The target was a carrier domain-containing protein from Streptomyces filamentosus, possibly a single domain of it, with the sequence MTPSPRSATAAPTQEEATALVAGLLARLLELSPQDVDPGIPVSAYGIDSATSTLLAHEIEDACGIAVDLELLLGGPTVAEIAAEVTAGSRPARP

The starting binder was a 122-residue nanobody (VHH) with the sequence QVQLQESGGGLVQAGGSLRLSCAASGNLSSFDTVGWYRQAPGKEREFVAGIILGVFRNYADSVKGRFTISRDNAKNTVYLQMNSLKPEDTAVYYCAVSNSVRVRDPSAADYWGQGTQVTVSS

Computed backbone of the complex, before any changes:
């Protein structure tokens, strides 16, 4: 059974957030989204602090969620970044 | 280059529903974003809903839980299902596409439709 589409409520699914973050990272690295494995650390792609800053900005541009740059600098997986997007999608930033 | 044409607007009583359509002449998948925006009398155009990179749906807080954006790639058409309509939803609704992921900023849009009027009576 395929999970029902989530309602049109505020929170995106983990799957949607993962696809977004993977797509944004792929754009920054000039890769196809299919070349991004959500389960490996983003550091495996050679991402540096400048690219991490750009990714944080693109996430905020796309969805209005501010992602902690300290998290991104710690070398998280795409899935872990997506979890922050999902968790932060409740009330808009002040 | 793309031409966008909205349809499905009209007059509806509060609590009612409408489904807007935006047919595109070009391939919607070639843009980073497609979205719906609205402009009420005396107000600036504001973001309503968007699809980013074909995978992520985002909504303005004022419409969350009531509106649903969707896309039919075979028909090259994007939709806005509007439920539980309120008088404050009265506006001209526009679809737009962009090669930017800044979907929430109307100034980032590259091509606009002509708009369709939605009027919600009390």
């Amino acid at each position: 059974m395929t999970p029902s589409p989530r309602s049109a409520t505020a929170a995106p699914t983990q799957e949607e957030a993962t696809a977004l973050v993977a797509g944004l990272l792929a754009r920054l690295l000039e890769l196809s989204p299919q070349d991004v494995d959500p389960g490996i650390p983003v550091s495996a792609y050679g991402i540096d602090s400048a690219t991490s800053t750009l990714l944080a900005h693109e996430i905020e541009d796309a969805c209005g969620i501010a992602v902690d740059l300290e998290l991104l600098l710690g070398g998280p997986t795409v899935a872990e970044i997506a979890a922050e997007v999902t968790a932060g999608s409740r009330p808009a930033r002040p | 280059q793309v031409q966008l044409q909205e349809s499905g607007g009209g007059l509806v009583q509060a609590g009612g529903s409408l489904r807007l359509s935006c047919a595109a002449s070009g391939n919607l998948s070639s843009f980073d974003t497609v979205g719906w925006y609205r402009q009420a009398p005396g107000k600036e155009r504001e973001f309503v809903a968007g699809i980013i990179l074909g995978v992520f749906r985002n909504y303005a807080d004022s419409v969350k839980g009531r509106f649903t954006i969707s896309r039919d790639n075979a028909k090259n058409t994007v939709y806005l299902q509007m439920n539980s309509l309120k008088p404050e939803d009265t506006a001209v609704y526009y679809c737009a596409v962009s090669n930017s992921v800044r979907v929430r900023d109307p100034s980032a849009a590259d091509y606009w439709g002509q708009g369709t009027q939605v009027t919600v009576s009390s």

The site was a mainly helical surface, where target L20, L24 and A62 offered nonpolar contacts between the charged E16, R27 and D61. Nanobody CDR2 covered much of it: I52 lay on target L20, L53 on G23, L24 and R27, V55 on A19, and F56 on P12, E16, A17, L20 and C63. Binder N58 hydrogen-bonded to the backbone of target A62, while binder D32 (CDR1) and R57 (CDR2) formed salt bridges with target R27 and E16, respectively. From CDR3, V101 met target L24 and A62, and R102 met target D61.

All structures and binding changes described here came from computational prediction, not from laboratory measurement. Residues are numbered sequentially, without an antibody numbering scheme. Substitutions always refer to the nanobody, and each round was compared with the parent sequence, the best design up to that point.

In round 1, I52V/F56W was predicted to strengthen binding and became the parent sequence. The smaller V52 still touched target L20, which binder V55 now also reached. W56 kept the phenylalanine's contacts and extended to target V85. The larger ring probably filled this mostly nonpolar pocket better, although its effect was not separated from that of V52.

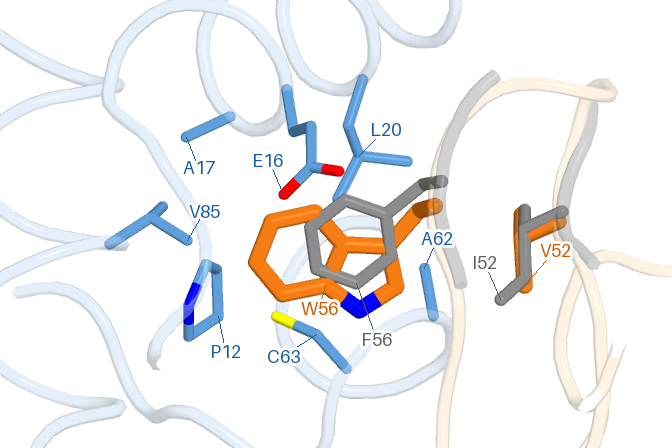
F56W and I52V near target P12, L20, C63 and V85, with old side chains in gray, new ones in orange and target residues in blue. The close-ups each come from a single predicted structure, whose polar contacts are dashed; a bond that most other predictions lack is treated as absent in the text.

Round 2 introduced N58L/V101M, and computed binding went down sharply. No reliable pose emerged. Leucine cannot make the side-chain hydrogen bond that N58 offered target A62, and the longer methionine may not have fitted where V101 met target L24, R27 and A62.

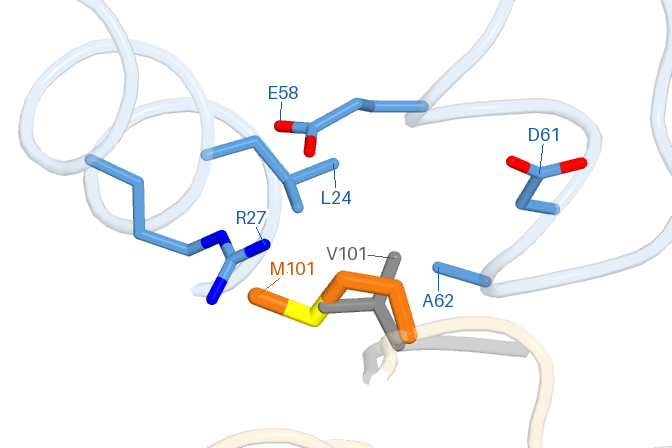
V101M laid onto the earlier design's pose, near target L24, R27 and A62.

R57Y/R104H, in round 3, was predicted to be tolerated without benefit and was not retained. Y57 exchanged the salt bridge to target E16 for contact with P5 and a backbone hydrogen bond to R6. In CDR3, H104 settled against target C63, which arginine had only grazed, while binder V52 left target L20. These gains and losses apparently balanced.

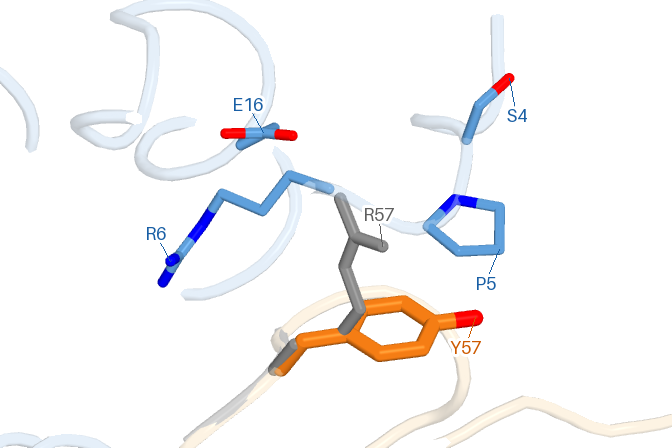
R57Y near target P5, R6 and E16.

In round 4, L53H/V101Q proved far inferior by the score. The model could not place the nanobody with confidence. Both substitutions put polar groups where aliphatic side chains had covered target L24, and burying such groups without hydrogen-bond partners would be costly.

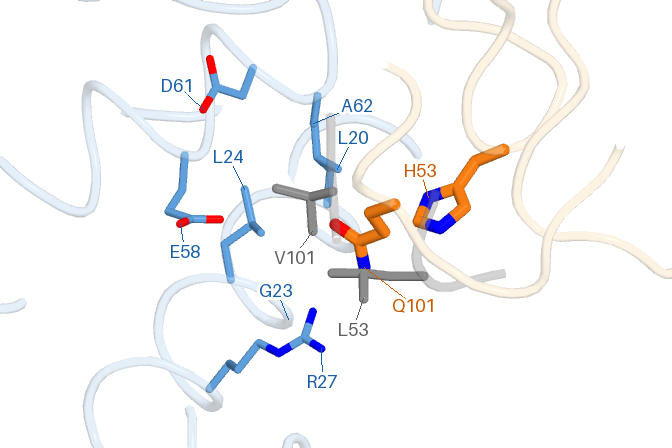
L53H and V101Q near target G23, L24, R27 and A62.

Round 5 tested L53G/V55P, which was predicted to be severely damaging and left the pose uncertain. Glycine removed the side chain that had spanned target G23, L24 and R27. Proline, replacing a valine on target A19 and L20, may also have distorted the CDR2 backbone.

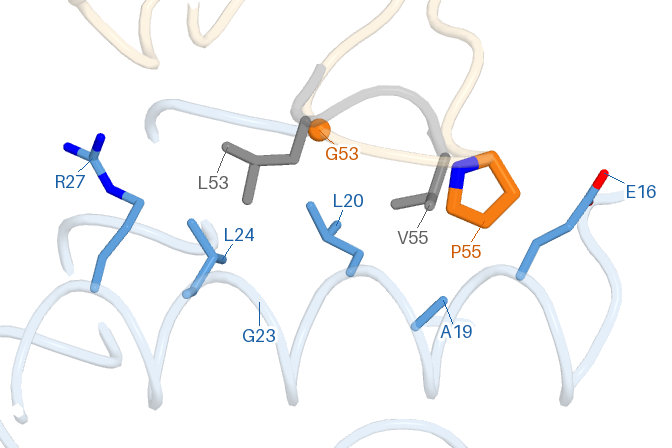
L53G and V55P laid onto the earlier design's pose, near target A19, L20, L24 and R27.

With D32Y/R57Q in round 6, computed binding fell steeply. No dependable complex was obtained. The substitutions removed the charges that had paired with target R27 and E16. Because round 3 had tolerated losing the E16 salt bridge, that loss alone seemed an insufficient explanation, and tyrosine's bulk at position 32 may have contributed.

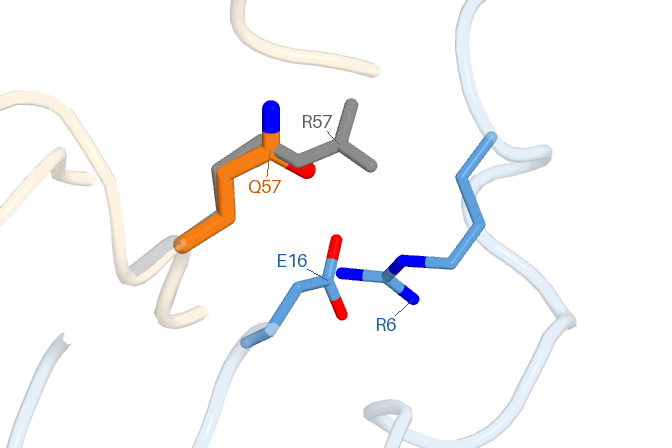
R57Q laid onto the earlier design's pose, near target R6 and E16.

N58L/R104I was predicted to weaken binding greatly in round 7. The binding mode was unresolved. R104 had only brushed target C63 and G64, so suspicion fell on the change shared with round 2, the loss of the N58 amide that bonded to target A62.

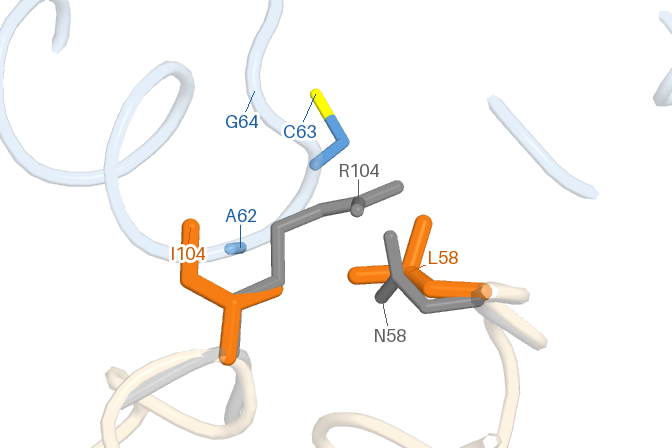
N58L and R104I laid onto the earlier design's pose, near target A62, C63 and G64.

Round 8 combined L53Y/R57K and scored far below the parent sequence. Y53 kept target G23 and L24 but traded R27 for L20, which binder V55 lost. K57, despite its positive charge, held no lasting contact in place of the E16 salt bridge. A new contact between binder W56 and target S89 evidently did not compensate.

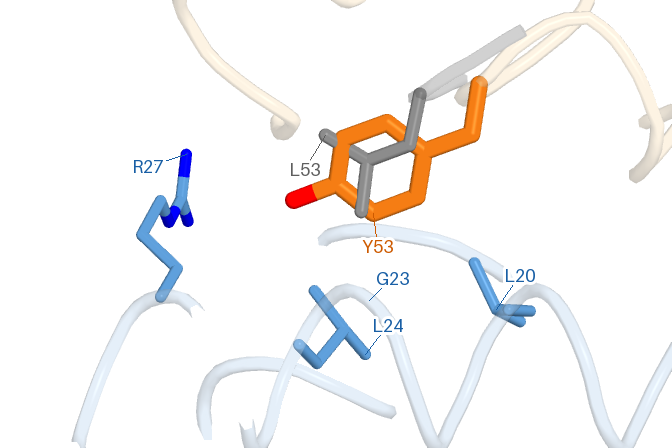
L53Y near target L20, G23, L24 and R27.

In round 9, V52M/Y59W drove computed binding far down. The pose was unreliable. V52 had rested on target L20, where unbranched methionine might fit less well than valine or isoleucine. Y59, also in CDR2, had no stable target contact, so the contacts offered no account of tryptophan's role.

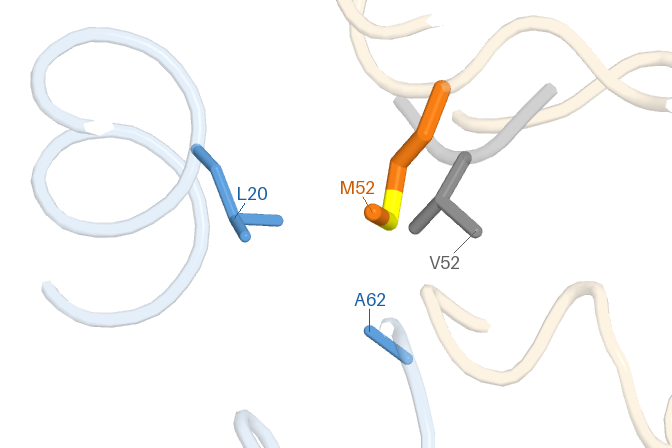
V52M near target L20 and A62.

For V55I/R57W in round 10, the prediction was weaker binding. I55 kept target A19 but exchanged L20 for P3. W57 gave up the E16 salt bridge to lie on target S4 and P5, with a backbone hydrogen bond to R6, and binder Y59 reached target A8. Meanwhile, binder V52 lost target L20 and W56 lost V85, suggesting that contact with the N-terminal segment had come at the expense of central packing.

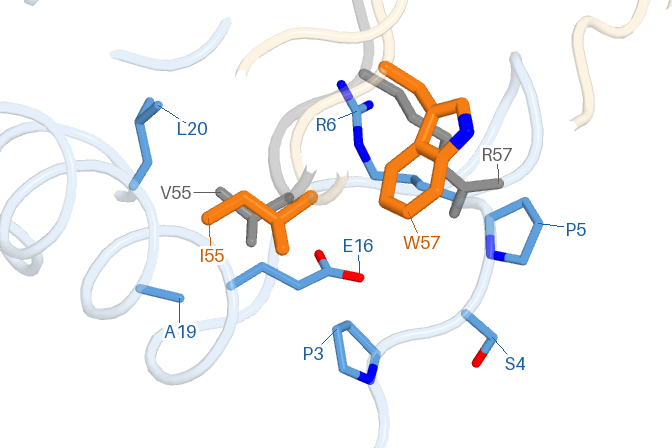
V55I and R57W near target P3, P5, R6, E16 and L20.

Round 11 brought R57T/Y59I, which was predicted to be advantageous and was carried forward. T57 replaced the E16 salt bridge with a backbone hydrogen bond to target R6, and I59 rested on target A8, where tyrosine had made no consistent contact. These compact, beta-branched residues may have accommodated the target's N-terminal segment without disturbing the central contacts.

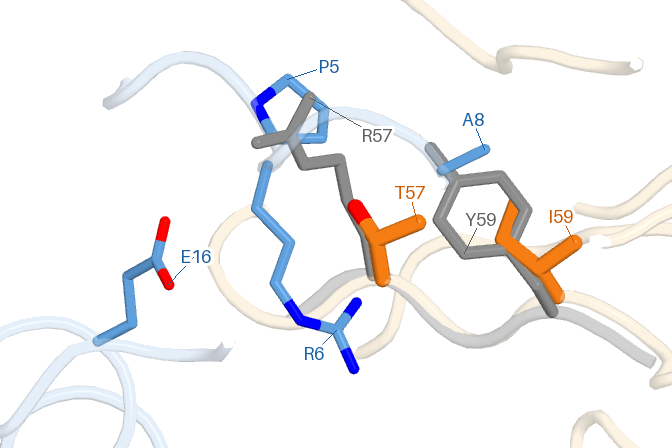
R57T and Y59I near target R6, A8 and E16.

V55L/N58D, in round 12, was predicted to weaken binding severely. No trustworthy pose was found. Leucine altered the shape of a side chain lying on target P3, A19 and L20. Aspartate matches asparagine in size but lacks its hydrogen-bond donor, making it a poor partner for the presumed acceptor, the carbonyl of target A62.

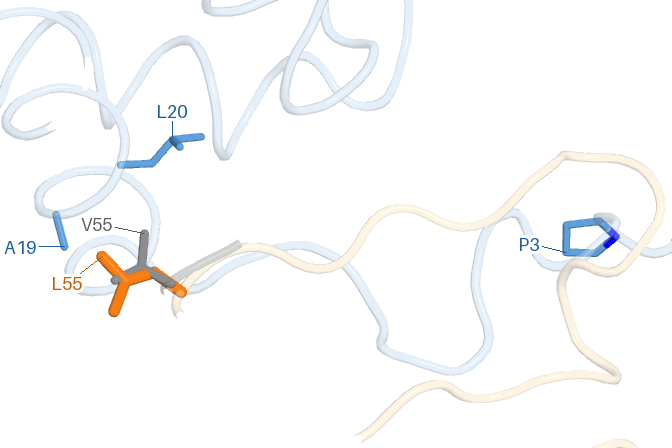
V55L near target P3, A19 and L20.

In round 13, L53Y/N58V was greatly inferior by the score. The nanobody's placement was again in doubt. The pair put a bulky ring at the contact with target G23, L24 and R27 and removed the amide that bonded to A62; either could have been responsible.

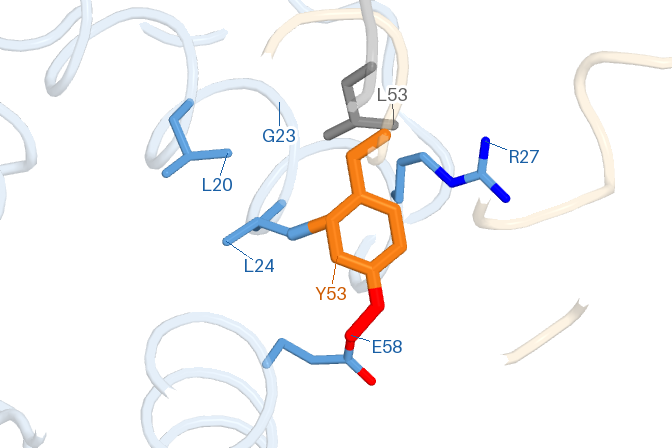
L53Y near target G23, L24 and R27.

Round 14 restored the starting residues with W56F/T57R, and computed binding dropped substantially. R57 regained the salt bridge to target E16 in place of the backbone bond to R6, but F56 fell short of target V85, and binder V101 lost target R27. The result supported W56 and T57 as a pair without apportioning their contributions.

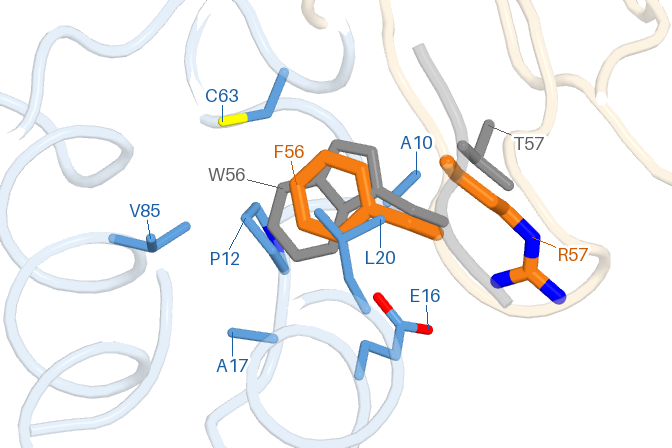
W56F and T57R near target E16, L20, C63 and V85.

I51Y/L53Y was predicted to be highly damaging in round 15. Y51 reached target A8 from a previously non-contacting CDR2 position, and Y53 traded target R27 for L20 and hydrogen-bonded to the G23 backbone. Binder I59 gained target T9, and binder N99 made a backbone hydrogen bond to R27. However, binder V55 lost target A19 and L20, and V101 lost R27. As in round 8, tyrosine at 53 may have crowded V55 off the helix.

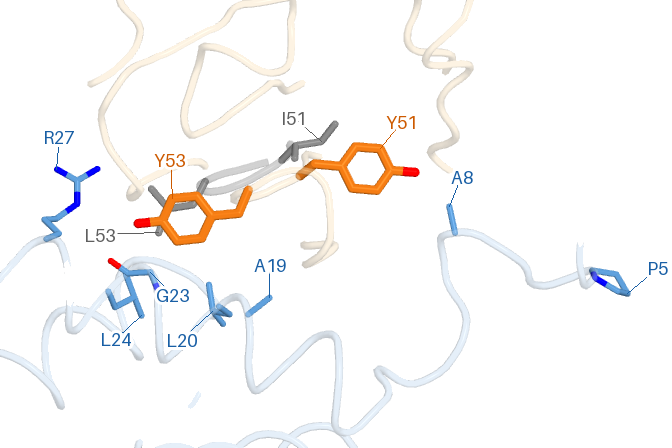
I51Y and L53Y near target A8, L20, G23 and R27.

Round 16 examined V55F/T57Y, for which computed binding went down markedly. F55 retained target P3, A19 and L20, while Y57 lay on P5 and R6 without the backbone hydrogen bond. Binder L53 lost target R27 and V101 lost A62, so the added bulk may have loosened packing elsewhere.

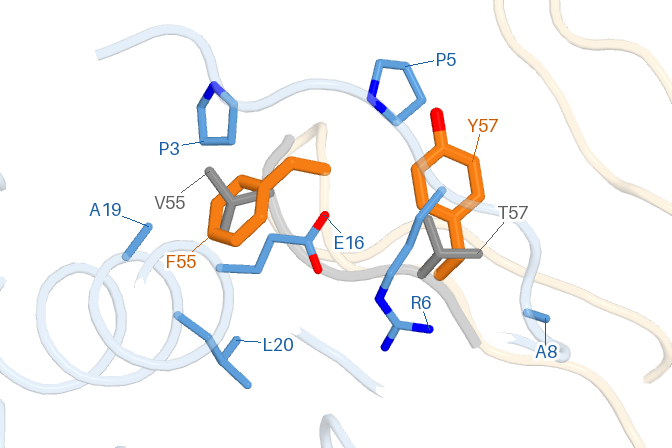
V55F and T57Y near target P3, P5, R6, A19 and L20.

In round 17, D32G/R104F was superior by the score and became the parent sequence. G32 gave up the salt bridge to target R27, which instead made a backbone hydrogen bond with binder N99. Where arginine had scarcely reached target C63, F104 lay across D61, C63 and G64, and framework S70 gained target P5. A flat ring plausibly suited this helix end, though the glycine's contribution was not isolated.

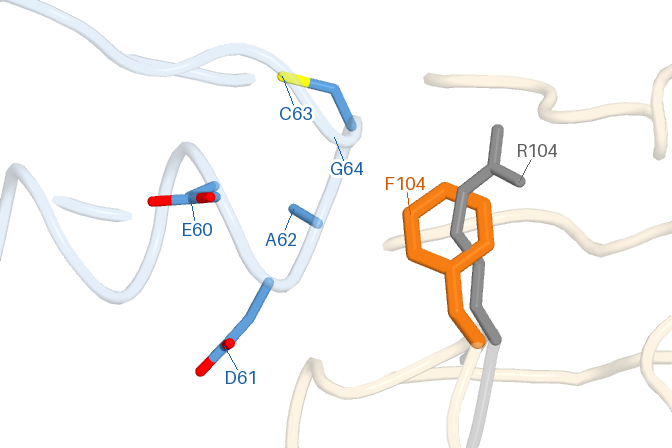
R104F near target D61, C63 and G64.

I59Y/F104I, in round 18, was predicted to weaken binding considerably. Y59 made fuller contact with target A8 than isoleucine now did, but I104 lost target C63 and only skimmed D61 and G64. The lost aromatic surface at 104 was the more evident explanation, although the reversal at 59 could also have mattered.

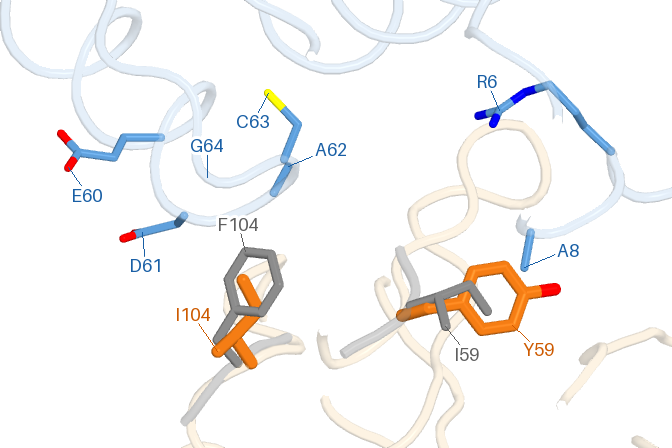
I59Y and F104I near target A8, D61, C63 and G64.

With L53A/T57N in round 19, computed binding declined sharply. The pose shifted: A53 kept target G23 and L24 but not R27, and N57 lost threonine's marginal contact with R6. Binder V52 and V55 left target L20, and V52 also left A62. Although V55 gained target P33 and V101 gained D61, binder R102 approached the like-charged target R6. Alanine was probably too short to hold the loop in register.

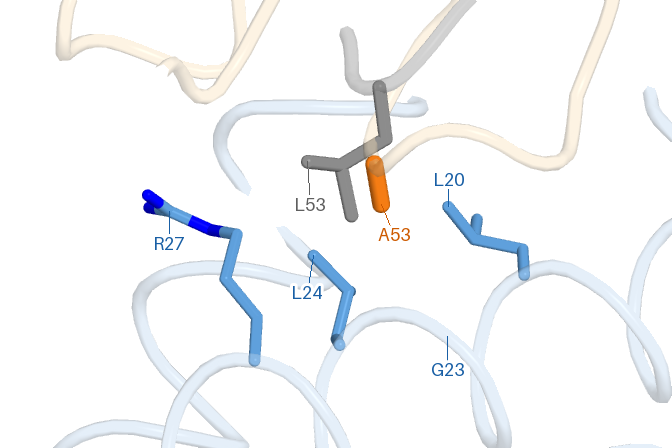
L53A near target G23, L24 and R27.

The best design overall was that of round 17, carrying D32G/I52V/F56W/R57T/Y59I/R104F. It had a confidently modelled interface and was predicted to bind far more strongly than the starting nanobody. Its sequence was QVQLQESGGGLVQAGGSLRLSCAASGNLSSFGTVGWYRQAPGKEREFVAGIVLGVWTNIADSVKGRFTISRDNAKNTVYLQMNSLKPEDTAVYYCAVSNSVRVFDPSAADYWGQGTQVTVSS

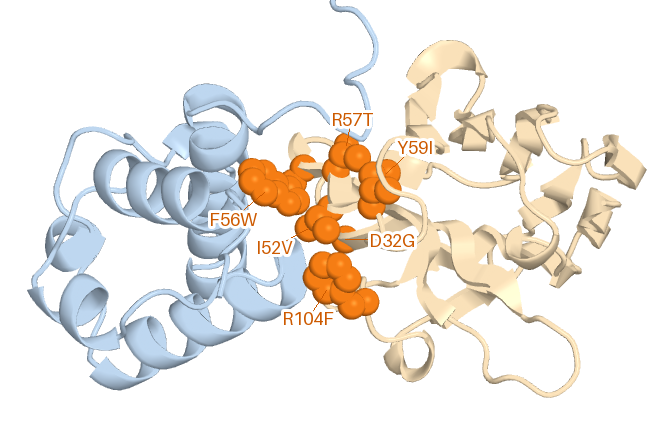
The final complex, with the target in pale blue, the binder in pale orange and side chains differing from the start as orange spheres.

Overall, the predictions favored closely fitted nonpolar packing. Binder V52, L53, V55 and V101 covered the helical surface around target A19, L20, L24, R27 and A62, while W56 filled the pocket extending to V85 and F104 covered D61, C63 and G64. An amide at binder position 58 suited the target A62 backbone, and compact residues at 57 and 59 accompanied improvement. The starting salt bridges to target E16 and R27 appeared dispensable. Because substitutions were always paired, these preferences remained inferences. The predictions argued against replacing L53, N58 or V101, enlarging V55, or gaining peripheral contacts at the cost of packing on target L20.